# Nanobody variants against a bacterial dehydratase

The target is 3-hydroxymyristoyl/3-hydroxydecanoyl-(acyl carrier protein) dehydratase from Gammaproteobacteria.

Target sequence: MPEPFIVEADAPCVQGHFPGMPVVPGAWVLGKVHAALLARYPDCRVEALKKVKFLAPLLPDQTARISIDDRRWPRVHVSVEHPIEAADTVQILDASFVMSAA

Starting nanobody, numbered sequentially along the chain: QVQLQESGGGLVQPGGSLRLSCAASGFTGIGLYSSWVRQAPGEGREWVSRIFPVFGYIYYADSVKGRFTIARDNVKNTLYLLMDSLKSDDTAVYYCARAVLPGGIGEMIEYWGQGTQVTVSS

Predicted structure:
């Protein structure tokens, strides 16, 4: 089981002009997921995205965790969650990828 | 009113070249990827090339590497496939596909064009 990552939502992409309620853009979250996959599987790349679902926004300075499940390789399931009190989480992203050799 | 429309197919001799175009309109949300996929007579669909704008890279199937080039024109919202050194095995209907996330919370949706025929024959 892969070790979860903690993703800080302090990137420059949330700076500037969000009127009244800044959020981390979905493309930025997907960029973090992609970087995590390449770091974990450095001889591979993403061949396809099978499913991508955003379930909740990620706010700046919320901690997020990326969980990678590769038990059905080359299909890789990724979840991004924001932990809250009492060991509960808010699910941000649920996605399925197909990996292939670079 | 999402639409993808391919054009530029036709009959060409082996060794020839073609440029396919895929005009996109009516799209909103986040663009995840755009693809060219082909289907030869009696065959399943074969993935040819994909561009991932959010990840910043391009992928080619081994069968077309070095011969085909995918490109985007963001002003015209058009995807291209430049095909060189064409072979009879490249004969197929070529489709473009585009995957987007609708704005905000939601699931990825993949849209497909109607296809354009490429025939490589002497």
């Amino acid at each position: 089981m892969p070790e979860p990552f903690i993703v800080e939502a302090d990137a420059p992409c949330v700076q500037g002009h969000f009127p009244g309620m800044p959020v981390v853009p979905g493309a930025w979250v997907l960029g973090k997921v992609h970087a995590a996959l390449l770091a974990r599987y450095p001889d591979c790349r993403v061949e396809a995205l099978k499913k991508v679902k955003f379930l909740a926004p990620l706010l700046p300075d919320q901690t997020a965790r990326i969980s990678i499940d590769d038990r059905r390789w080359p299909r890789v399931h990724v979840s991004v969650e924001h932990p809250i009190e009492a060991a509960d989480t808010v699910q941000i992203l649920d996605a399925s990828f197909v990996m292939s050799a670079a | 009113q999402v639409q993808l429309q391919e054009s530029g197919g036709g009959l060409v001799q082996p060794g020839g070249s073609l440029r396919l175009s895929c005009a996109a309109s009516g799209f909103t949300g986040i663009g995840l990827y755009s693809s060219w996929v082909r289907q030869a007579p009696g065959e399943g669909r074969e993935w040819v090339s994909r561009i991932f704008p959010v990840f910043g890279y391009i992928y080619y199937a081994d069968s077309v590497k070095g011969r085909f080039t995918i490109a985007r024109d963001n002003v015209k919202n058009t995807l291209y496939l430049l095909m060189d050194s064409l072979k009879s095995d490249d004969t197929a209907v070529y489709y473009c596909a585009r995957a987007v996330l609708p704005g905000g919370i939601g699931e990825m949706i993949e849209y497909w064009g109607q296809g354009t025929q490429v025939t490589v024959s002497s």

All structures and outcomes here are computed predictions, not laboratory measurements.

## Round 1

Q: The binder's Ile105, in CDR3, rests against target loop residues Leu55 and Ala56. Does I105G lose or gain predicted affinity relative to the starting design, our incumbent?

A: It loses a great deal, and the incumbent stays. The variant has no reliable binding pose. Glycine removes the hydrophobic side chain and probably loosens CDR3 too.

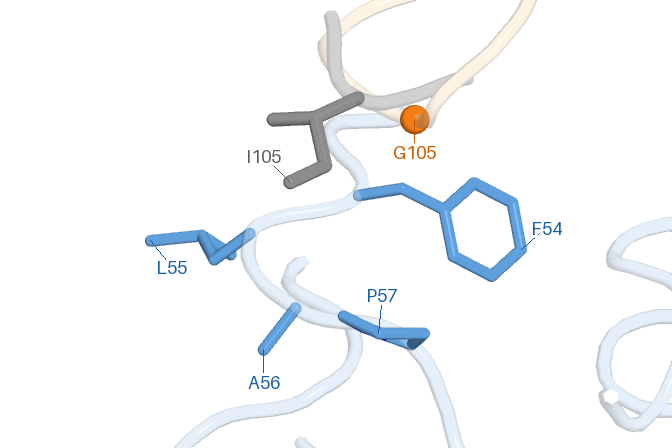
I105G overlaid on the incumbent's pose near target Leu55 and Ala56, with the old side chain gray, the new residue orange and target residues blue. Only one of the repeated predictions is pictured each time, with dashes for its possible hydrogen bonds; the text follows the consensus of the predictions, so the two can differ.

## Round 2

Q: The binder's Phe55, in CDR2, nestles against target Leu30, His34 and Leu49. How is F55Y expected to fare compared with the incumbent?

A: It fares far worse, so Phe55 stays. The variant cannot be placed with confidence. Tyrosine adds only a hydroxyl, which suggests that this largely hydrophobic spot lacks the room or a hydrogen-bond partner for it.

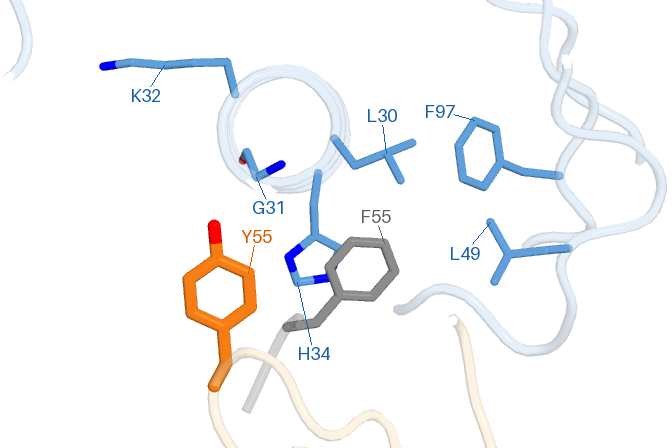
F55Y overlaid on the incumbent's pose among target Leu30, His34, Leu49 and Phe97.

## Round 3

Q: The binder's Met108, in CDR3, lies along target strand residues Leu49, Lys50 and Val52, sharing a backbone hydrogen bond with Val52. Does M108L leave predicted binding unchanged?

A: No, binding goes down sharply, and Met108 stays. No dependable pose emerges. Leucine is also hydrophobic, but its branched shape may not fit where slender, flexible methionine does.

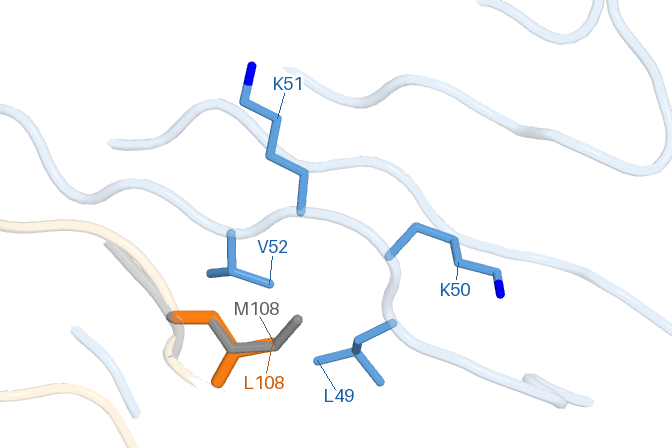
M108L beside target Leu49, Lys50, Lys51 and Val52.

## Round 4

Q: The binder's Tyr57, in CDR2, touches target His34 and Arg45 and hydrogen-bonds to the backbone of target Val46. Is Y57I predicted to bind worse?

A: Yes, worse, so the incumbent holds. The variant's position is uncertain. Isoleucine has neither tyrosine's flat ring nor its polar tip, and probably cannot reproduce its contacts.

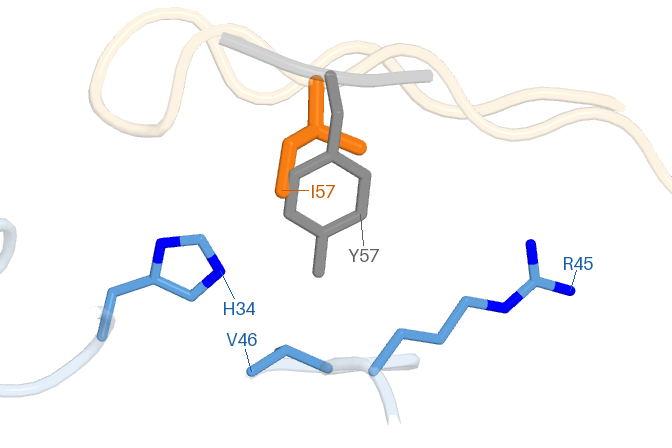
Y57I near target His34, Arg45 and Val46.

## Round 5

Q: The binder's Tyr33, in CDR1, leans on target Leu49. Would leaving Y33F off the panel mean missing a better binder?

A: Yes, it is predicted to bind better and becomes the incumbent. Phe33 touches the same leucine, so the contacts do not explain the gain. Shedding a hydroxyl may make the ring easier to bury in this setting.

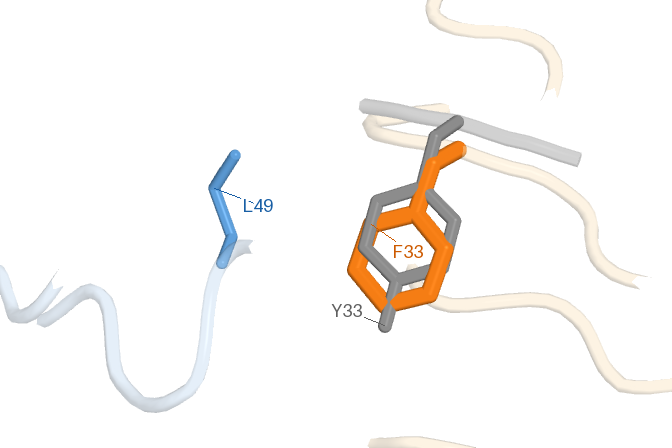
Y33F beside target Leu49.

## Round 6

Q: The binder's Val54, in CDR2, only grazes Ala27 on a target helix. Can you tell me whether V54I loses or gains predicted affinity?

A: Neither gain nor loss to speak of, and the incumbent keeps valine. The longer Ile54 reaches target Leu30, but that small hydrophobic contact apparently adds too little to matter here.

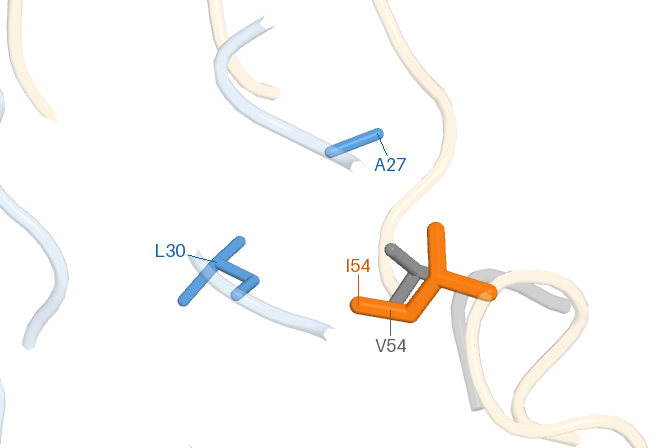
V54I near target Ala27 and Leu30.

## Round 7

Q: The binder's Phe52, in CDR2, sits against target strand residues Glu47 and Leu49. How does F52L fare in the prediction?

A: It fares better, giving a new incumbent with Phe33 and Leu52. The leucine still meets target Leu49 and trades Glu47 for Val46. A smaller aliphatic side chain may fit these hydrophobic neighbours more comfortably than a rigid ring.

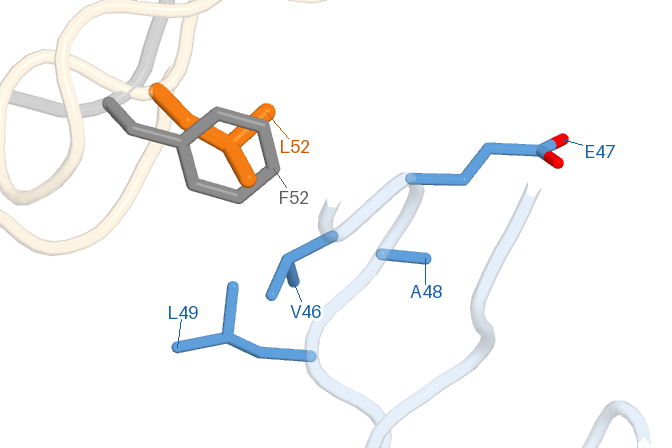
F52L alongside target Val46, Glu47, Ala48 and Leu49.

## Round 8

Q: In this incumbent, the binder's Val54 has no consistent contact with the target. Does V54I leave predicted binding unchanged?

A: Yes, essentially unchanged, and the change is not carried forward. Ile54 again reaches target Leu30. The extra carbon seems tolerated but insufficient by itself, whether binder position 52 holds phenylalanine or leucine.

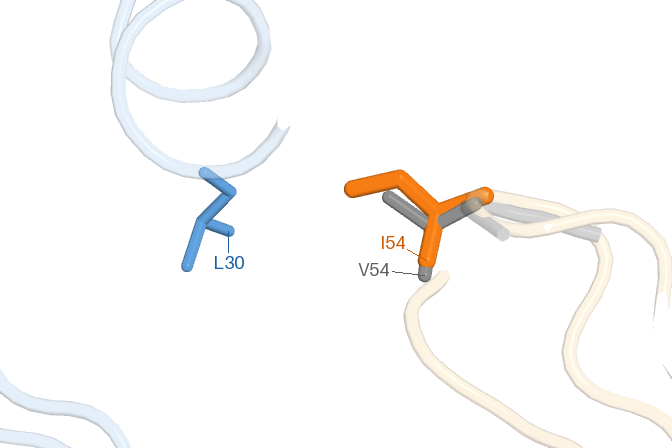
V54I beside target Leu30.

## Round 9

Q: The binder's Phe55 now contacts target His34, Val46, Leu49 and Phe97. In CDR3, Gly104 brushes target Phe54, and Gly106 shares a backbone hydrogen bond with it. Is the variant with F55Y, G104P and G106F expected to bind worse?

A: Yes, far worse, and none of the changes is kept. There is no trustworthy pose. F55Y was harmful alone, and replacing both glycines may distort CDR3, but the blame cannot be apportioned.

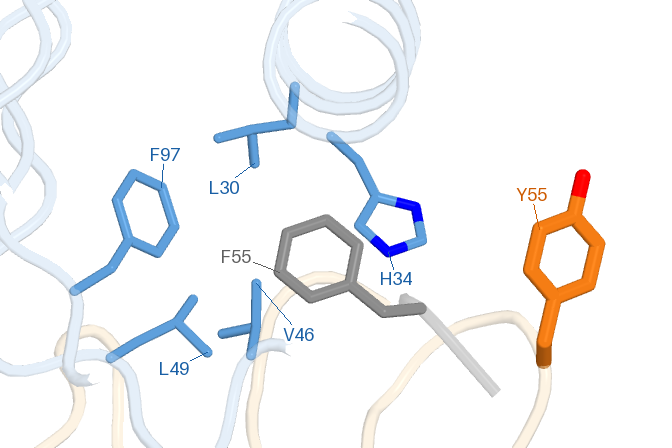
F55Y overlaid on the incumbent's pose among target His34, Val46, Leu49 and Phe97.

## Round 10

Q: The binder's Gly106 pairs its backbone with that of target Phe54. If we skipped G106S, would we miss a better binder?

A: No, predicted binding declines steeply, so Gly106 stays. The variant finds no convincing placement. Pairing with the target strand may require a backbone shape or a close approach that even a small side chain hinders.

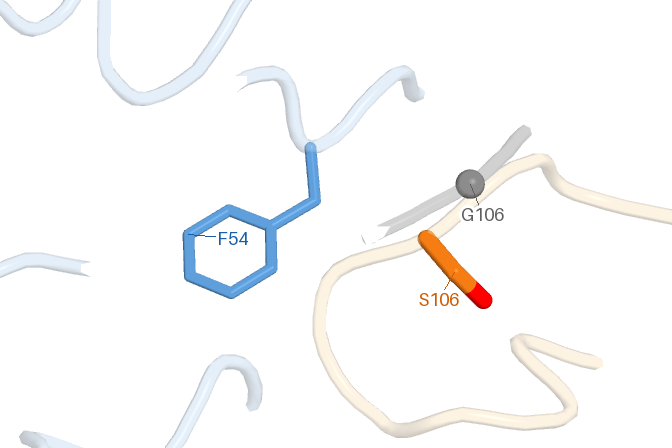
G106S overlaid on the incumbent's pose beside target Phe54.

## Round 11

Q: The binder's Gly104 makes only glancing contact with target Phe54. Does G104I lose or gain predicted affinity relative to the incumbent?

A: It loses affinity, and the incumbent stands. Ile104 reaches target loop residues Phe18 and Pro57, while the binder's Leu52 loses touch with target Val46. The added bulk may shift the nanobody, buying one contact at the cost of another.

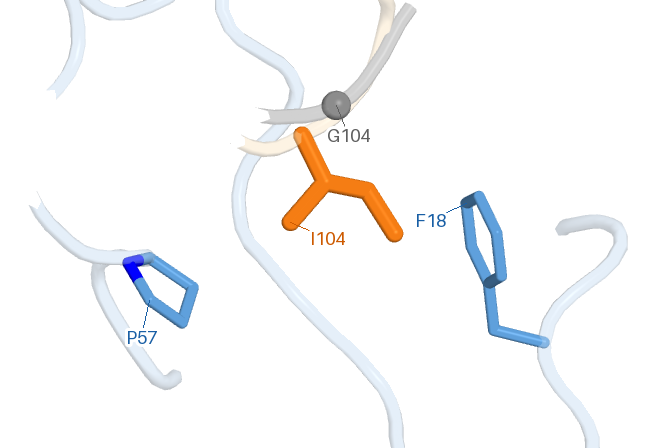
G104I near target Phe18 and Pro57.

## Round 12

Q: The binder's Tyr57 now hydrogen-bonds to target His34 and lies against His34, Arg45 and Val46. Its Gly104 skims target Phe54, and its Ile105 covers target Leu55, Ala56 and Pro57. How are Y57S, G104Y and I105G predicted to fare together?

A: They fare far worse and are set aside. Ser57 scarcely reaches target Val46, Tyr104 meets target Phe54 and Pro57, and Gly105 forms a backbone hydrogen bond with that Phe54. The binder's Leu52 loses target Val46 and Leu49. The new CDR3 contacts seem unable to repay so much lost packing.

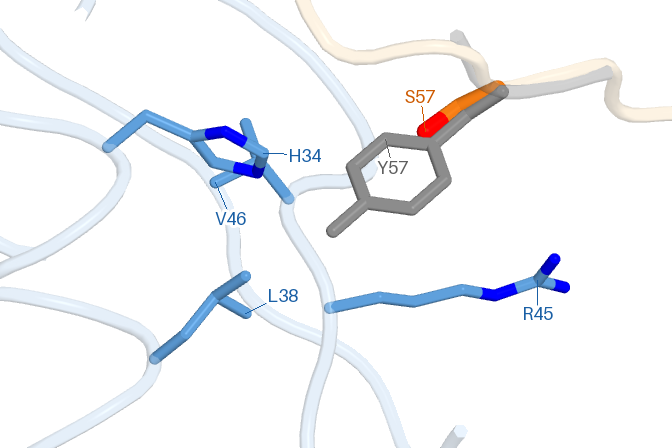
Y57S near target His34, Leu38, Arg45 and Val46.

## Round 13

Q: The binder's Tyr57 offers both a hydrogen bond to target His34 and packing against target Arg45 and Val46. Does Y57N leave computed binding unchanged?

A: No, binding goes far down, and Tyr57 stays. The pose is unresolved. Asparagine can form hydrogen bonds, but is probably too short to bridge the target's helix and strand as tyrosine does.

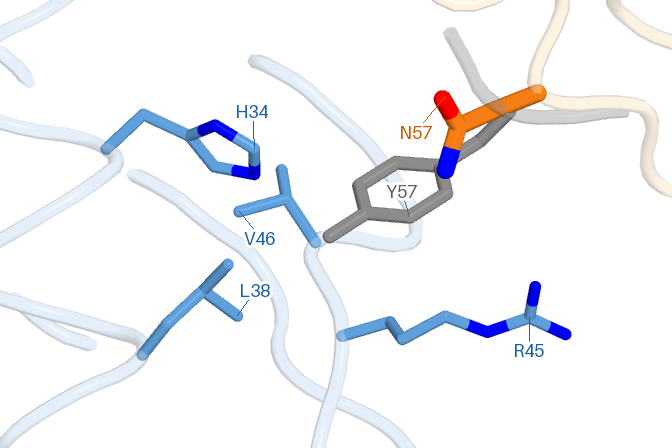
Y57N overlaid on the incumbent's pose near target His34, Arg45 and Val46.

## Round 14

Q: The binder's Tyr57 spreads across target His34, Arg45 and Val46, hydrogen-bonding to the histidine. Is Y57F predicted to bind worse?

A: Yes, much worse, and the incumbent remains. No reliable complex is modelled. Since only the hydroxyl is removed, its hydrogen bonding probably matters greatly. The same substitution helped at binder position 33, so a hydroxyl's value depends on its surroundings.

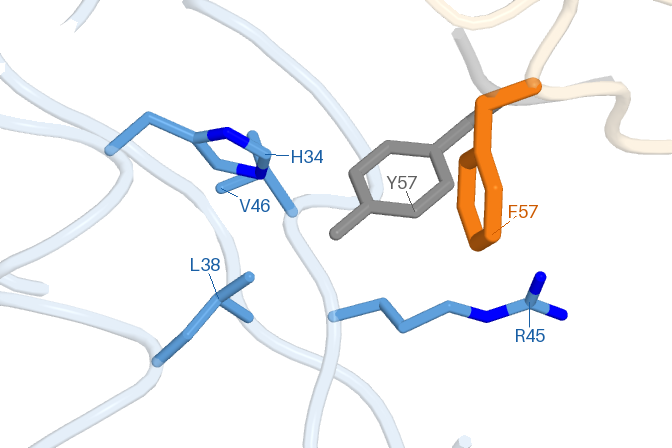
Y57F overlaid on the incumbent's pose near target His34, Arg45 and Val46.

## Round 15

Q: The binder's Phe33 touches target Leu49, its Tyr57 engages target His34, Arg45 and Val46, and its Gly104 grazes target Phe54. Would dropping the variant with F33Y, Y57S and G104Y mean missing a better binder?

A: No, predicted binding declines, and the incumbent stays. Tyr33 keeps target Leu49, Ser57 hydrogen-bonds to the backbone of target Val46, and Tyr104 meets target Phe18 and Pro57. Elsewhere, binder Leu52 swaps target Val46 for Ala48, binder Tyr59 loses its hydrogen bond to the Val46 backbone, and binder Ile105 leaves target Leu55. The interface seems to settle less favorably, with no single change clearly responsible.

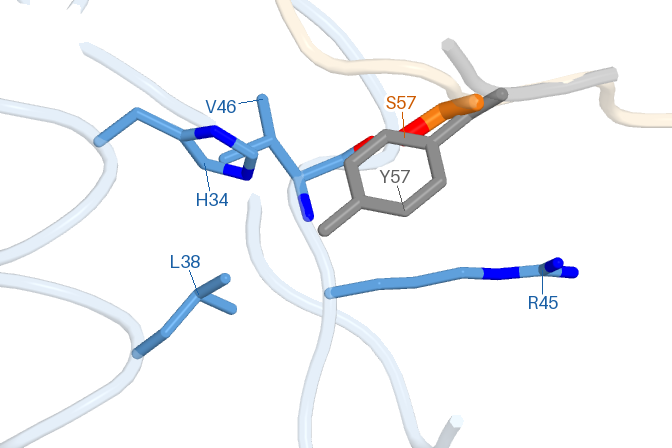
Y57S with target His34, Leu38, Arg45 and Val46.

## Round 16

Q: Consider again the binder's Tyr57, set against target His34, Arg45 and Val46. Does Y57S alone lose or gain predicted affinity?

A: It loses heavily, so Tyr57 stays. The variant cannot be confidently positioned. Serine has a hydroxyl but presumably lacks the ring's reach and packing surface. The milder loss in round 15 suggests that the accompanying changes partly compensated.

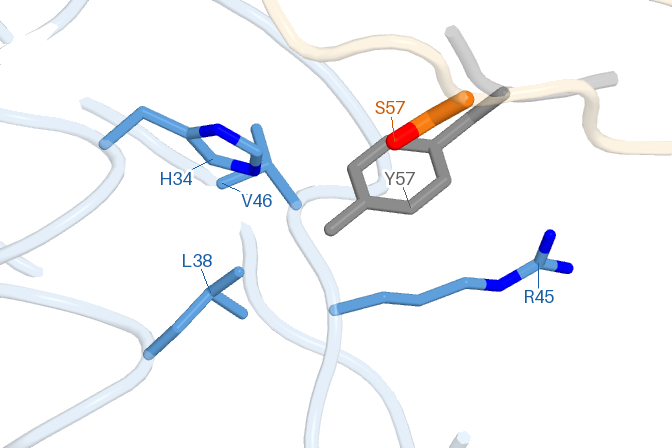
Y57S beside target His34, Leu38, Arg45 and Val46.

## Round 17

Q: The binder's Phe33 rests on target Leu49, its Val54 has no lasting target contact, and its Gly104 brushes target Phe54. How are F33Y, V54I and G104I predicted to fare together against the incumbent?

A: They fare better, and all three are kept. Tyr33 holds target Leu49, Ile54 contacts target Ala27 and Leu30, and Ile104 meets target Phe18. The binder's Phe55 also regains target Leu30.

Singly, V54I was neutral and G104I harmful, while F33Y reverses an earlier gain, so the benefit appears to depend on the combination. Perhaps fuller packing on the target helix lets CDR3 reach Phe18 without pulling binder Leu52 off target Val46.

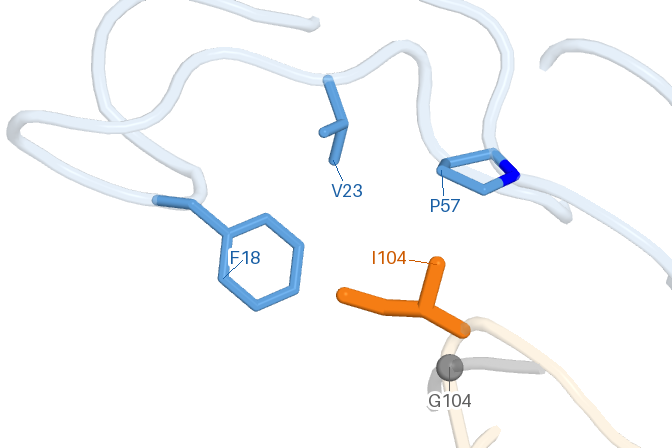
G104I near target Phe18, Val23 and Pro57.

## What this target wants from a binder

The round 17 design is the best overall. It differs from the start by F52L, V54I and G104I and is predicted to bind far better, though its modelled interface is only moderately confident.

Final sequence: QVQLQESGGGLVQPGGSLRLSCAASGFTGIGLYSSWVRQAPGEGREWVSRILPIFGYIYYADSVKGRFTIARDNVKNTLYLLMDSLKSDDTAVYYCARAVLPGIIGEMIEYWGQGTQVTVSS

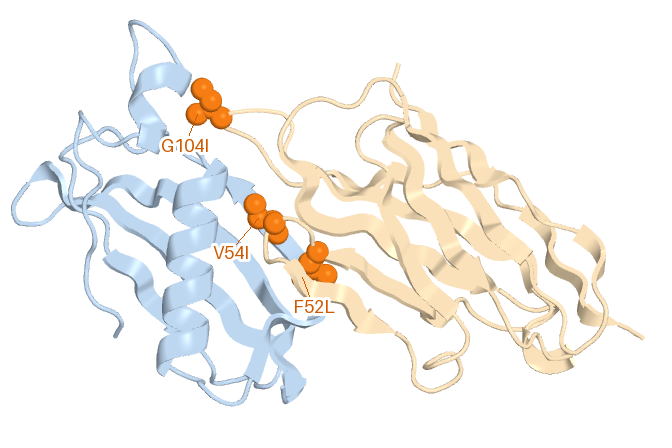
The whole final complex, with the target pale blue, the binder pale orange and the side chains that differ from the start as orange spheres.

The predictions favor well-fitted hydrophobic packing around target Leu49 and the nearby helix, supported by hydrogen bonds. In the binder's CDR2, that means leucine at 52, phenylalanine at 55 and tyrosine at 57, where both ring and hydroxyl appear necessary. Binder Arg50 and Tyr59 add hydrogen bonds to the target backbone, though neither was varied.

In CDR3, they favor Ile105 against the target's Leu55 to Pro57 loop, with Gly106 and Met108 pairing backbones with target Phe54 and Val52. Binder position 33 places an aromatic ring on target Leu49, and isoleucines at binder positions 54 and 104 help only in the combination tried, together with Tyr33.

The predictions argue against a hydroxyl at binder position 55, replacing Tyr57, stripping the side chain from 105, adding one at 106, or putting branched leucine at 108. They also favor judging added bulk across the whole interface, since a new contact in one place can cost another elsewhere.